The target is a cupin domain-containing protein from Mycobacteriaceae.

Target sequence: MLLAGPASATPGTGVQVETLSKNTVNGVDYIVTQITVAPGGGTGWHYHPGEVFGFIKEGTMTHYGPNCLVDDVFATGVPVKEGVGPGFVHNGRNEGSTPLVMEVVYINPVGTPLSVEVPEPENCTIP

Starting nanobody, numbered sequentially along the chain: EVQLVESGGGLVQAGGSLRLSCVASGIIFVIFLPAWYRQPPGNERDWVATIFGDDKFYADSVKGRFTVSRDNAKNTLYLQMNSLEPEDTATYYCWDVFFDIWGQGTLVTVSS

The two are predicted to dock like this:
């Protein structure tokens, strides 16, 4: 069993992240990634200090909010916009039987982290 | 400031076609990442189509009948709607995922 990967921030379980592009304009990073989540895996609990949006390329993402409840389910093709800041803790999971593939754009001031991992919410059994 | 303006809606008989446009203004170097949604009378907004780079996605109810496209030079999103059915009656909105903004909508009415 391999633990989470190197310092390149592969949060959660069964997650692979590939950086597709990175461009910096006026002190702001525009980073496009492809995130693949194996069946039964998930991104883990985190929030984003910057803007994050994307869409589901394959599969379905079950989205859990900070109260540990499903607050949305995103099918293939559907756009996703995440909230910004520590009040928007969330966990994106693949509860299906095929890979979940997302393409995600990060818009971050240079030098800020793309995500901040946090502990699971109180009384929450979702990993 | 960024604004989205939809146009091209109207009254059309079943089997007909319409082409909707969504023009984004106020964008200089910002990624215009739009999608089409629709809101049938008395119902919630439903996703219709997304275009991202070369990838196009459609709700099952419109596959094969609708085609999404864009003209990057004009910051314009298009929705070509063919073989229209009365169930396609709705106000059609574009949404830019980056700015999280909606246009005012354009009404499409499909009569039987």
């Amino acid at each position: 069993m391999l633990l989470a990967g190197p310092a390149s921030a592969t949060p959660g379980t069964g997650v692979q992240v590939e950086t597709l592009s990175k461009n910096t304009v006026n002190g702001v990073d525009y980073i496009v990634t492809q995130i693949t989540v194996a069946p039964g895996g998930g991104t883990g609990w985190h929030y984003h200090p910057g803007e994050v949006f994307g869409f589901i390329k394959e599969g379905t993402m079950t989205h859990y909010g900070p109260n540990c409840l499903v607050d949305d389910v995103f099918a293939t093709g559907v756009p996703v916009k995440e909230g910004v800041g520590p009040g928007f803790v969330h966990n994106g999971r693949n509860e299906g039987s095929t890979p979940l593939v997302m393409e995600v754009v990060y818009i971050n001031p240079v030098g800020t982290p793309l995500s901040v991992e946090v502990p699971e919410p109180e009384n929450c059994t979702i990993p | 400031e960024v604004q989205l303006v939809e146009s091209g809606g109207g009254l059309v008989q079943a089997g007909g076609s319409l082409r909707l446009s969504c023009v984004a203004s106020g964008i200089i170097f910002v990624i215009f990442l739009p999608a089409w949604y629709r809101q049938p009378p008395g119902n919630e907004r439903d996703w219709v189509a997304t275009i991202f780079g070369d990838d196009k996605f459609y709700a099952d109810s419109v596959k094969g009948r609708f085609t999404v496209s864009r003209d990057n030079a004009k910051n314009t999103l298009y929705l070509q709607m063919n073989s229209l059915e009365p169930e396609d009656t709705a106000t059609y909105y574009c949404w830019d995922v980056f700015f999280d903004i909606w246009g005012q909508g354009t009404l499409v009415t499909v009569s039987s």

All structures and binding outcomes here are computed predictions, not laboratory measurements.

## Variant 1: F98Y

The binder's Phe98, in CDR3, lies against the target's Phe53 and Ile107 and makes a backbone hydrogen bond to its Lys81. What does adding a hydroxyl to the ring do?

Prediction: The replacement is neutral, and the starting design remains the running best. Tyr98 keeps the same contacts, although neighboring Val97 loses its own backbone bond to Lys81. The hydroxyl apparently finds nothing useful to do.

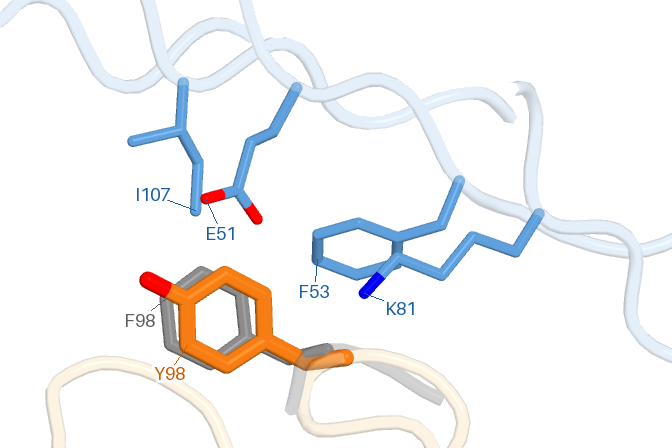
F98Y beside the target's Glu51, Phe53, Lys81 and Ile107, with the old side chain gray, the new one orange and target residues blue. The close-ups each come from a single predicted structure, whose polar contacts are dashed; a bond that most other predictions lack is treated as absent in the text.

## Variant 2: D55L

In CDR2, the binder's Asp55 sits near the target's Glu103, a like charge. How does an uncharged leucine fare there?

Prediction: It scores level with the running best and is not kept. Leu55 only grazes the target's Phe55 and Lys57, while the binder's Phe57 loses contact with Lys57. Any repulsion may have been mild, or the lost contact may offset its relief.

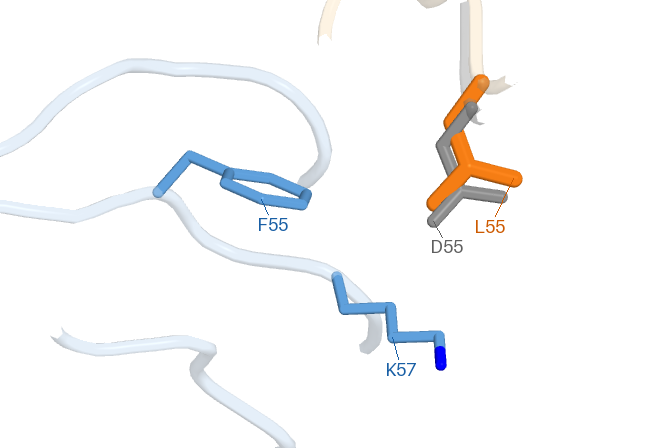
D55L with the target's Phe55 and Lys57.

## Variant 3: F98P

Can proline, small and rigid, stand in for the binder's Phe98 against the target's Phe53 and Ile107?

Prediction: F98P is predicted to boost binding and becomes the running best. Pro98 retains Phe53 and the backbone bond to Lys81, but gives up Ile107, and Val97 loses its bond to Lys81. Lost contacts cannot explain a gain; perhaps proline holds CDR3 in a shape that suits the target.

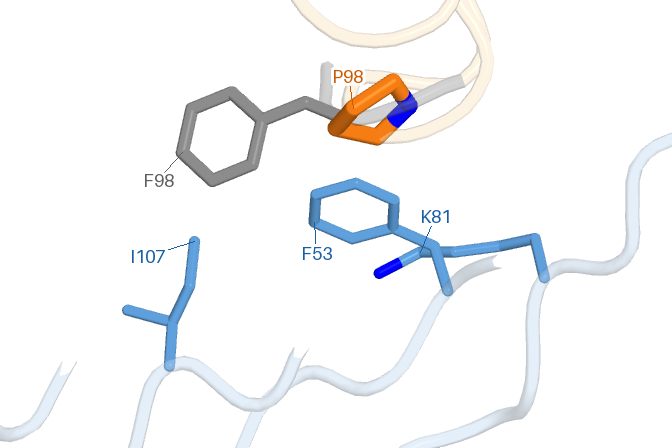
F98P with the target's Phe53, Lys81 and Ile107.

## Variant 4: P98L

The binder's Pro98 now touches the target's Phe53 and bonds through its backbone to Lys81. What happens with leucine, which is longer and more flexible?

Prediction: This variant is expected to be a weaker binder, so proline stays. Leu98 keeps those contacts, reaches Ile107 and restores Val97's backbone bond to Lys81. That it still loses suggests backbone shape matters more here than added contact.

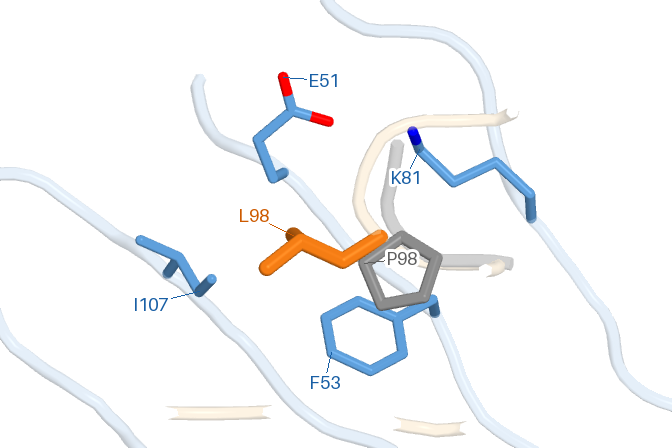
P98L with the target's Glu51, Phe53, Lys81 and Ile107.

## Variant 5: P98V

Valine is close to proline in size and branches near the backbone. How does it do in Pro98's place against the target's Phe53 and Lys81?

Prediction: It comes out behind and is dropped. Val98 holds both contacts and adds Ile107, while the binder's Phe52 gains contact with the target's Glu103. Compactness alone seems insufficient, which again points to proline's ring constraint.

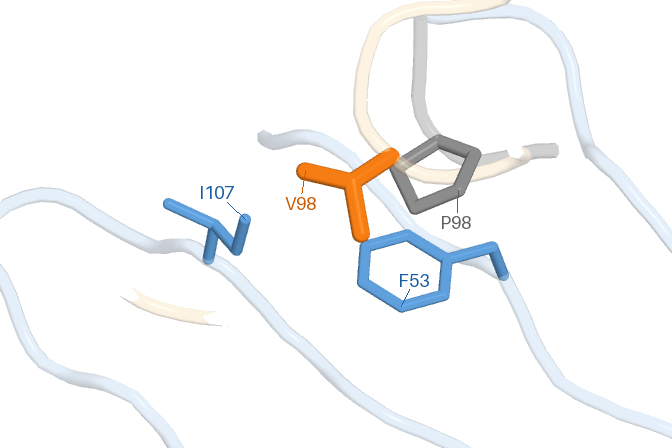
P98V with the target's Phe53 and Ile107.

## Variant 6: F32L

The binder's Phe32, in CDR1, has no consistent contact with the target. Does it matter if it becomes leucine?

Prediction: F32L is predicted to diminish binding, and Phe32 stays. Leu32 has no lasting contact either, so the interface offers no explanation. The aromatic ring may support CDR1 from within the nanobody.

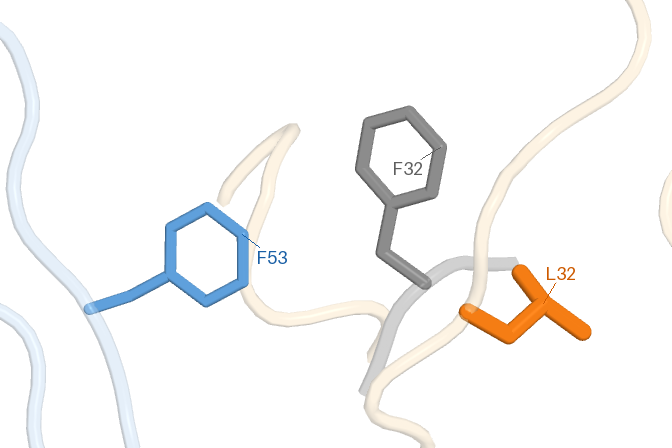
F32L with the target's Phe53.

## Variant 7: L33F

Next door, the binder's Leu33 rests on a target strand at Phe53, Gly54 and Phe55. What does a phenylalanine make of that surface?

Prediction: L33F scores above the running best and is carried forward alongside F98P. Phe33 touches the same residues, so the gain probably comes from fit. Glycine has no side chain, and a broad ring may cover the space over Gly54 while meeting the aromatic residues on either side.

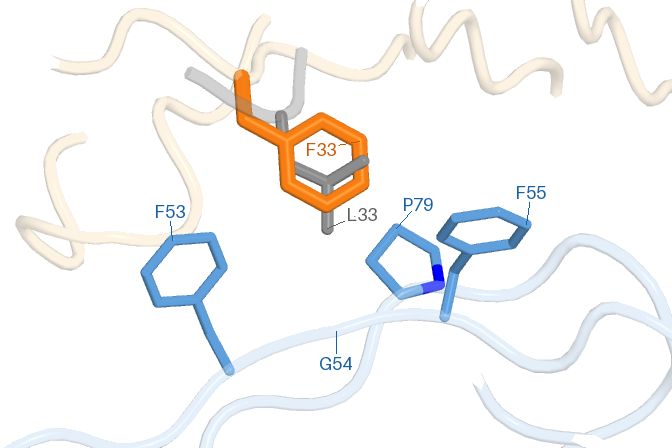
L33F with the target's Phe53, Gly54, Phe55 and Pro79.

## Variant 8: G53N + D55L + F99R

The binder's Gly53 in CDR2 and Phe99 in CDR3 have no stable target contacts, and its Asp55 now just brushes the target's Phe55 and Lys57. What follows from changing all three?

Prediction: The combination is beneficial and becomes the running best. Leu55 settles against the target's Phe55, a suitable nonpolar partner, and Pro98's backbone bond to Lys81, missing in the preceding model, returns. Asn53 and Arg99 form no lasting contacts. D55L alone was neutral in an earlier background, and no single replacement can be credited here.

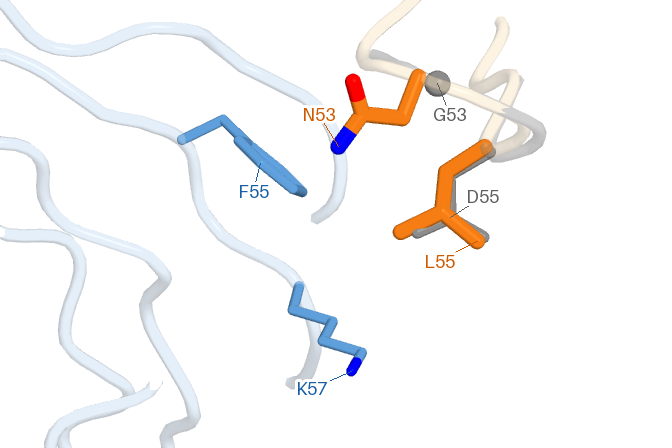
D55L and G53N with the target's Phe55 and Lys57.

## Variant 9: I31F + F57M + V97D

The binder's Ile31 in CDR1 touches the target's Phe53, its Phe57 in CDR2 lies on Phe55, Thr76 and Gly77, and its Val97 in CDR3 meets Phe53 and Pro79. How does the interface respond to a ring, a flexible chain and an acid in their respective places?

Prediction: The variant falls far behind and is discarded. The model cannot place it reliably, so its contacts are unknown. Burying aspartate against nonpolar residues could be costly, but either of the other replacements might also be responsible.

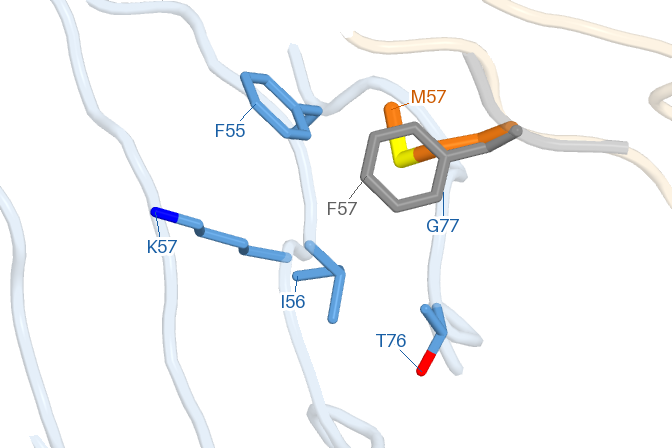
F57M, laid onto the earlier design's pose, with the target's Phe55, Ile56, Lys57, Thr76 and Gly77.

## Variant 10: L55M

The binder's Leu55 leans on the target's Phe55. Does methionine's longer reach change anything?

Prediction: Binding is predicted to be essentially unchanged, so leucine stays. Met55 keeps Phe55 and also reaches Lys57. This position seems to accept either nonpolar chain without rewarding the extra contact.

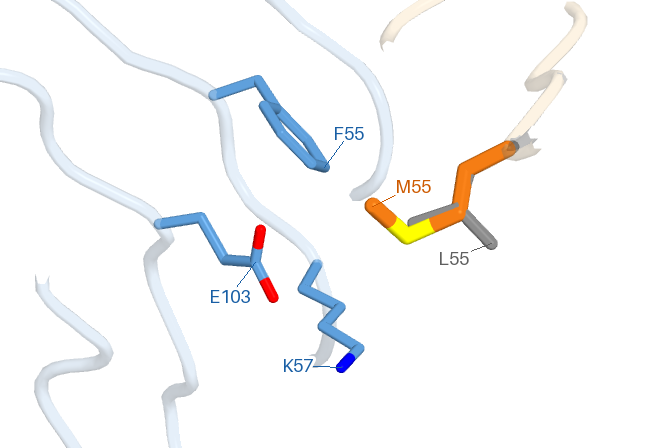
L55M with the target's Phe55, Lys57 and Glu103.

## Variant 11: F33I

In the running best, the binder's Phe33 spans the target's Phe53, Gly54, Phe55 and Pro79. How does isoleucine, also hydrophobic, compare?

Prediction: F33I is expected to be a much weaker binder and is rejected. Ile33 retains only Phe53. With leucine also ranking below phenylalanine, hydrophobicity alone looks insufficient: this spot appears to need the breadth of a ring.

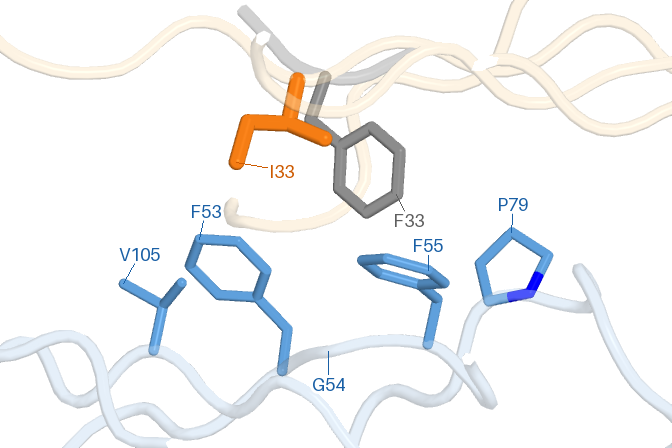
F33I with the target's Phe53, Gly54, Phe55, Pro79 and Val105.

## Variant 12: A35Y + F57Y + P98F

The binder's Ala35, in CDR1, lightly touches the target's Pro79. Its Phe57 covers Phe55, Thr76 and Gly77, and its Pro98 engages Phe53 and Lys81. What if each side chain grows larger?

Prediction: The set is strongly deleterious, and none of it is kept. No dependable bound arrangement emerges. P98F undoes an earlier gain, Tyr35 may crowd Pro79, and Tyr57 must accommodate a hydroxyl, but their effects cannot be separated.

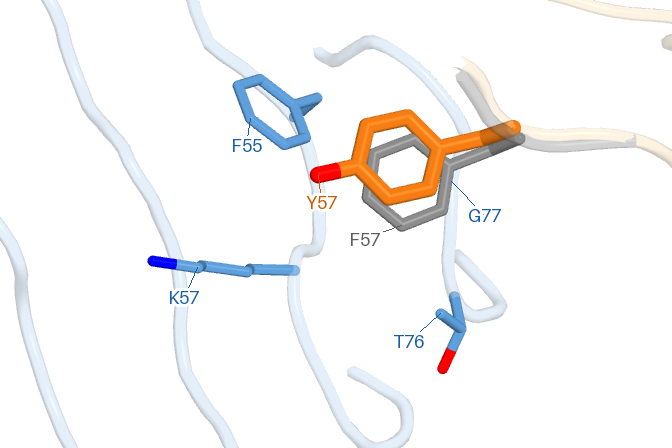
F57Y, laid onto the earlier design's pose, with the target's Phe55, Lys57, Thr76 and Gly77.

## Variant 13: F52P

In CDR2, the binder's Phe52 touches the target's Phe55. What does proline do in this loop?

Prediction: The variant scores about the same as the running best, which keeps Phe52. Pro52 still touches Phe55, suggesting that a modest nonpolar contact is enough and that the loop tolerates the constraint.

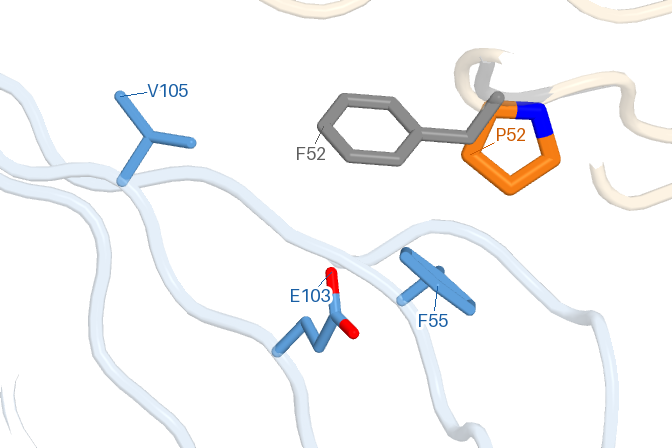
F52P with the target's Phe55, Glu103 and Val105.

## Variant 14: T50N

The binder's Thr50, in CDR2, makes a hydrogen bond to the backbone of the target's Gly77. How does asparagine, another polar residue, perform?

Prediction: T50N is predicted to diminish binding, so threonine remains. Asn50 preserves the bond and adds contact with Pro79, which leaves the decline unexplained by contacts. Its larger amide may be harder to bury there.

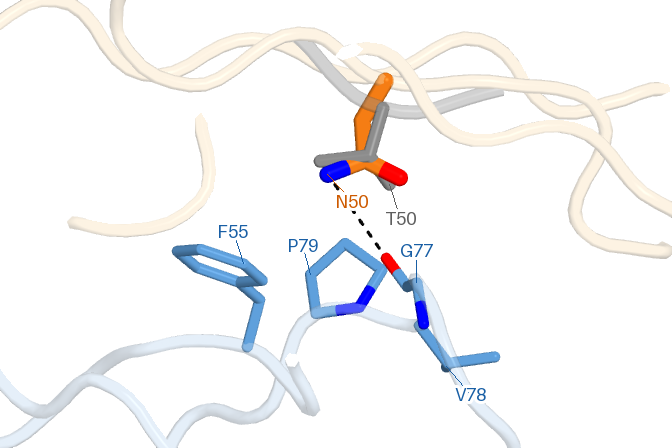
T50N with the target's Phe55, Gly77, Val78 and Pro79.

## Variant 15: W95R

In CDR3, the binder's Trp95 lies against the target's Pro79 and Lys81. What comes of putting a positively charged arginine there?

Prediction: The replacement is neutral and is not adopted. Arg95 only skims Pro79 and Lys81, and the binder's Val97 loses contact with the target's Phe53. The contacts do not explain this tolerance, though Trp95 may contribute less than its size suggests.

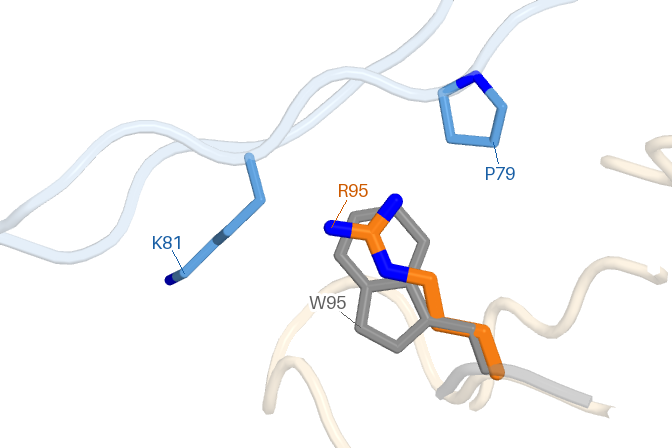
W95R with the target's Pro79 and Lys81.

## Variant 16: V97W

The binder's Val97 sits against the target's Phe53 and Pro79. How does tryptophan, with much more nonpolar surface, fare?

Prediction: V97W scores far below the running best, and valine stays. The model finds no trustworthy placement for the binder. The space between Phe53 and Pro79 is probably too tight for an indole ring.

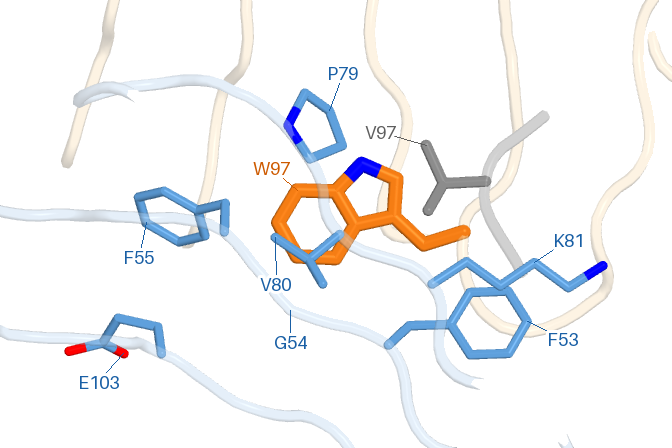
V97W with the target's Phe53, Gly54, Phe55, Pro79, Val80, Lys81 and Glu103.

## Variant 17: F33R + F52L + L55N

The binder's Phe33 covers the target's Phe53, Gly54, Phe55 and Pro79, while its Phe52 and Leu55 both touch the target's Phe55. What is the effect of a positive charge, a smaller nonpolar chain and an amide, respectively?

Prediction: The variant comes out behind and is set aside. Arg33 forms a salt bridge with Glu103 but otherwise keeps only Phe55. Leu52 stays on Phe55, and Asn55 just grazes Lys57.

Elsewhere, the binder's Ile31 leaves the target's Phe53 for Tyr30 and Val105, and its Ile28 also meets Tyr30. Its Phe57 loses Phe55 and its Trp95 loses Lys81. The salt bridge apparently cannot repay the disrupted packing, though no one replacement can be blamed.

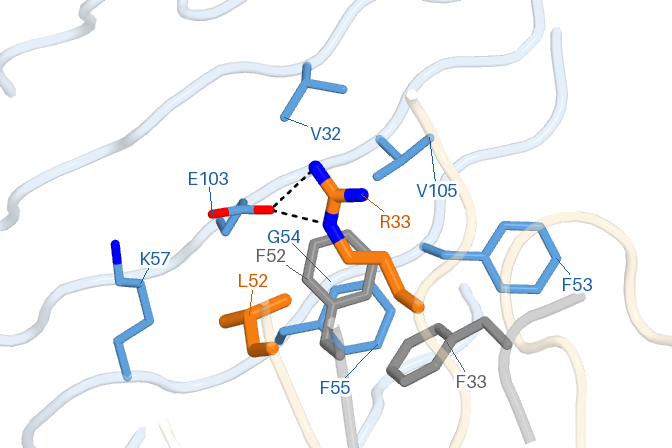
F33R and F52L with the target's Val32, Phe53, Gly54, Phe55, Lys57, Glu103 and Val105.

## What the target wants

The overall best is variant 8, carrying L33F + G53N + D55L + F98P + F99R. It is expected to be a much stronger binder than the starting design, and its interface is modelled with confidence.

Final sequence: EVQLVESGGGLVQAGGSLRLSCVASGIIFVIFFPAWYRQPPGNERDWVATIFNDLKFYADSVKGRFTVSRDNAKNTLYLQMNSLEPEDTATYYCWDVPRDIWGQGTLVTVSS

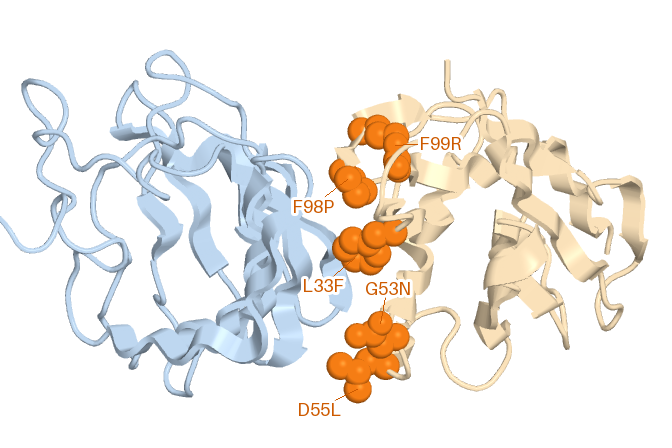
The final complex, with the target pale blue, the binder pale orange and the side chains that differ from the start as orange spheres.

The predictions favor covering a largely nonpolar strand surface around the target's Phe53, Gly54, Phe55 and Pro79. On the binder, that means a broad aromatic ring at position 33, a compact nonpolar residue at 97 and proline at 98. They also favor keeping threonine at 50, which bonds to the target's Gly77 backbone, and phenylalanine at 32, despite its lack of steady contact.

The binder's Val30, Ile31, framework Trp47 and Phe57 add contact with the target's Tyr30, Phe53, Gly77 to Pro79, and Phe55 to Gly77's neighborhood respectively, but none was changed alone. Binder positions 52, 55 and 95 touch the target yet tolerate the single replacements tried.

The predictions argue against aliphatic side chains at 33, tryptophan at 97, asparagine at 50, and leucine or valine in place of Pro98. Extra contacts are a poor guide on this target, where shape and fit appear to count for more.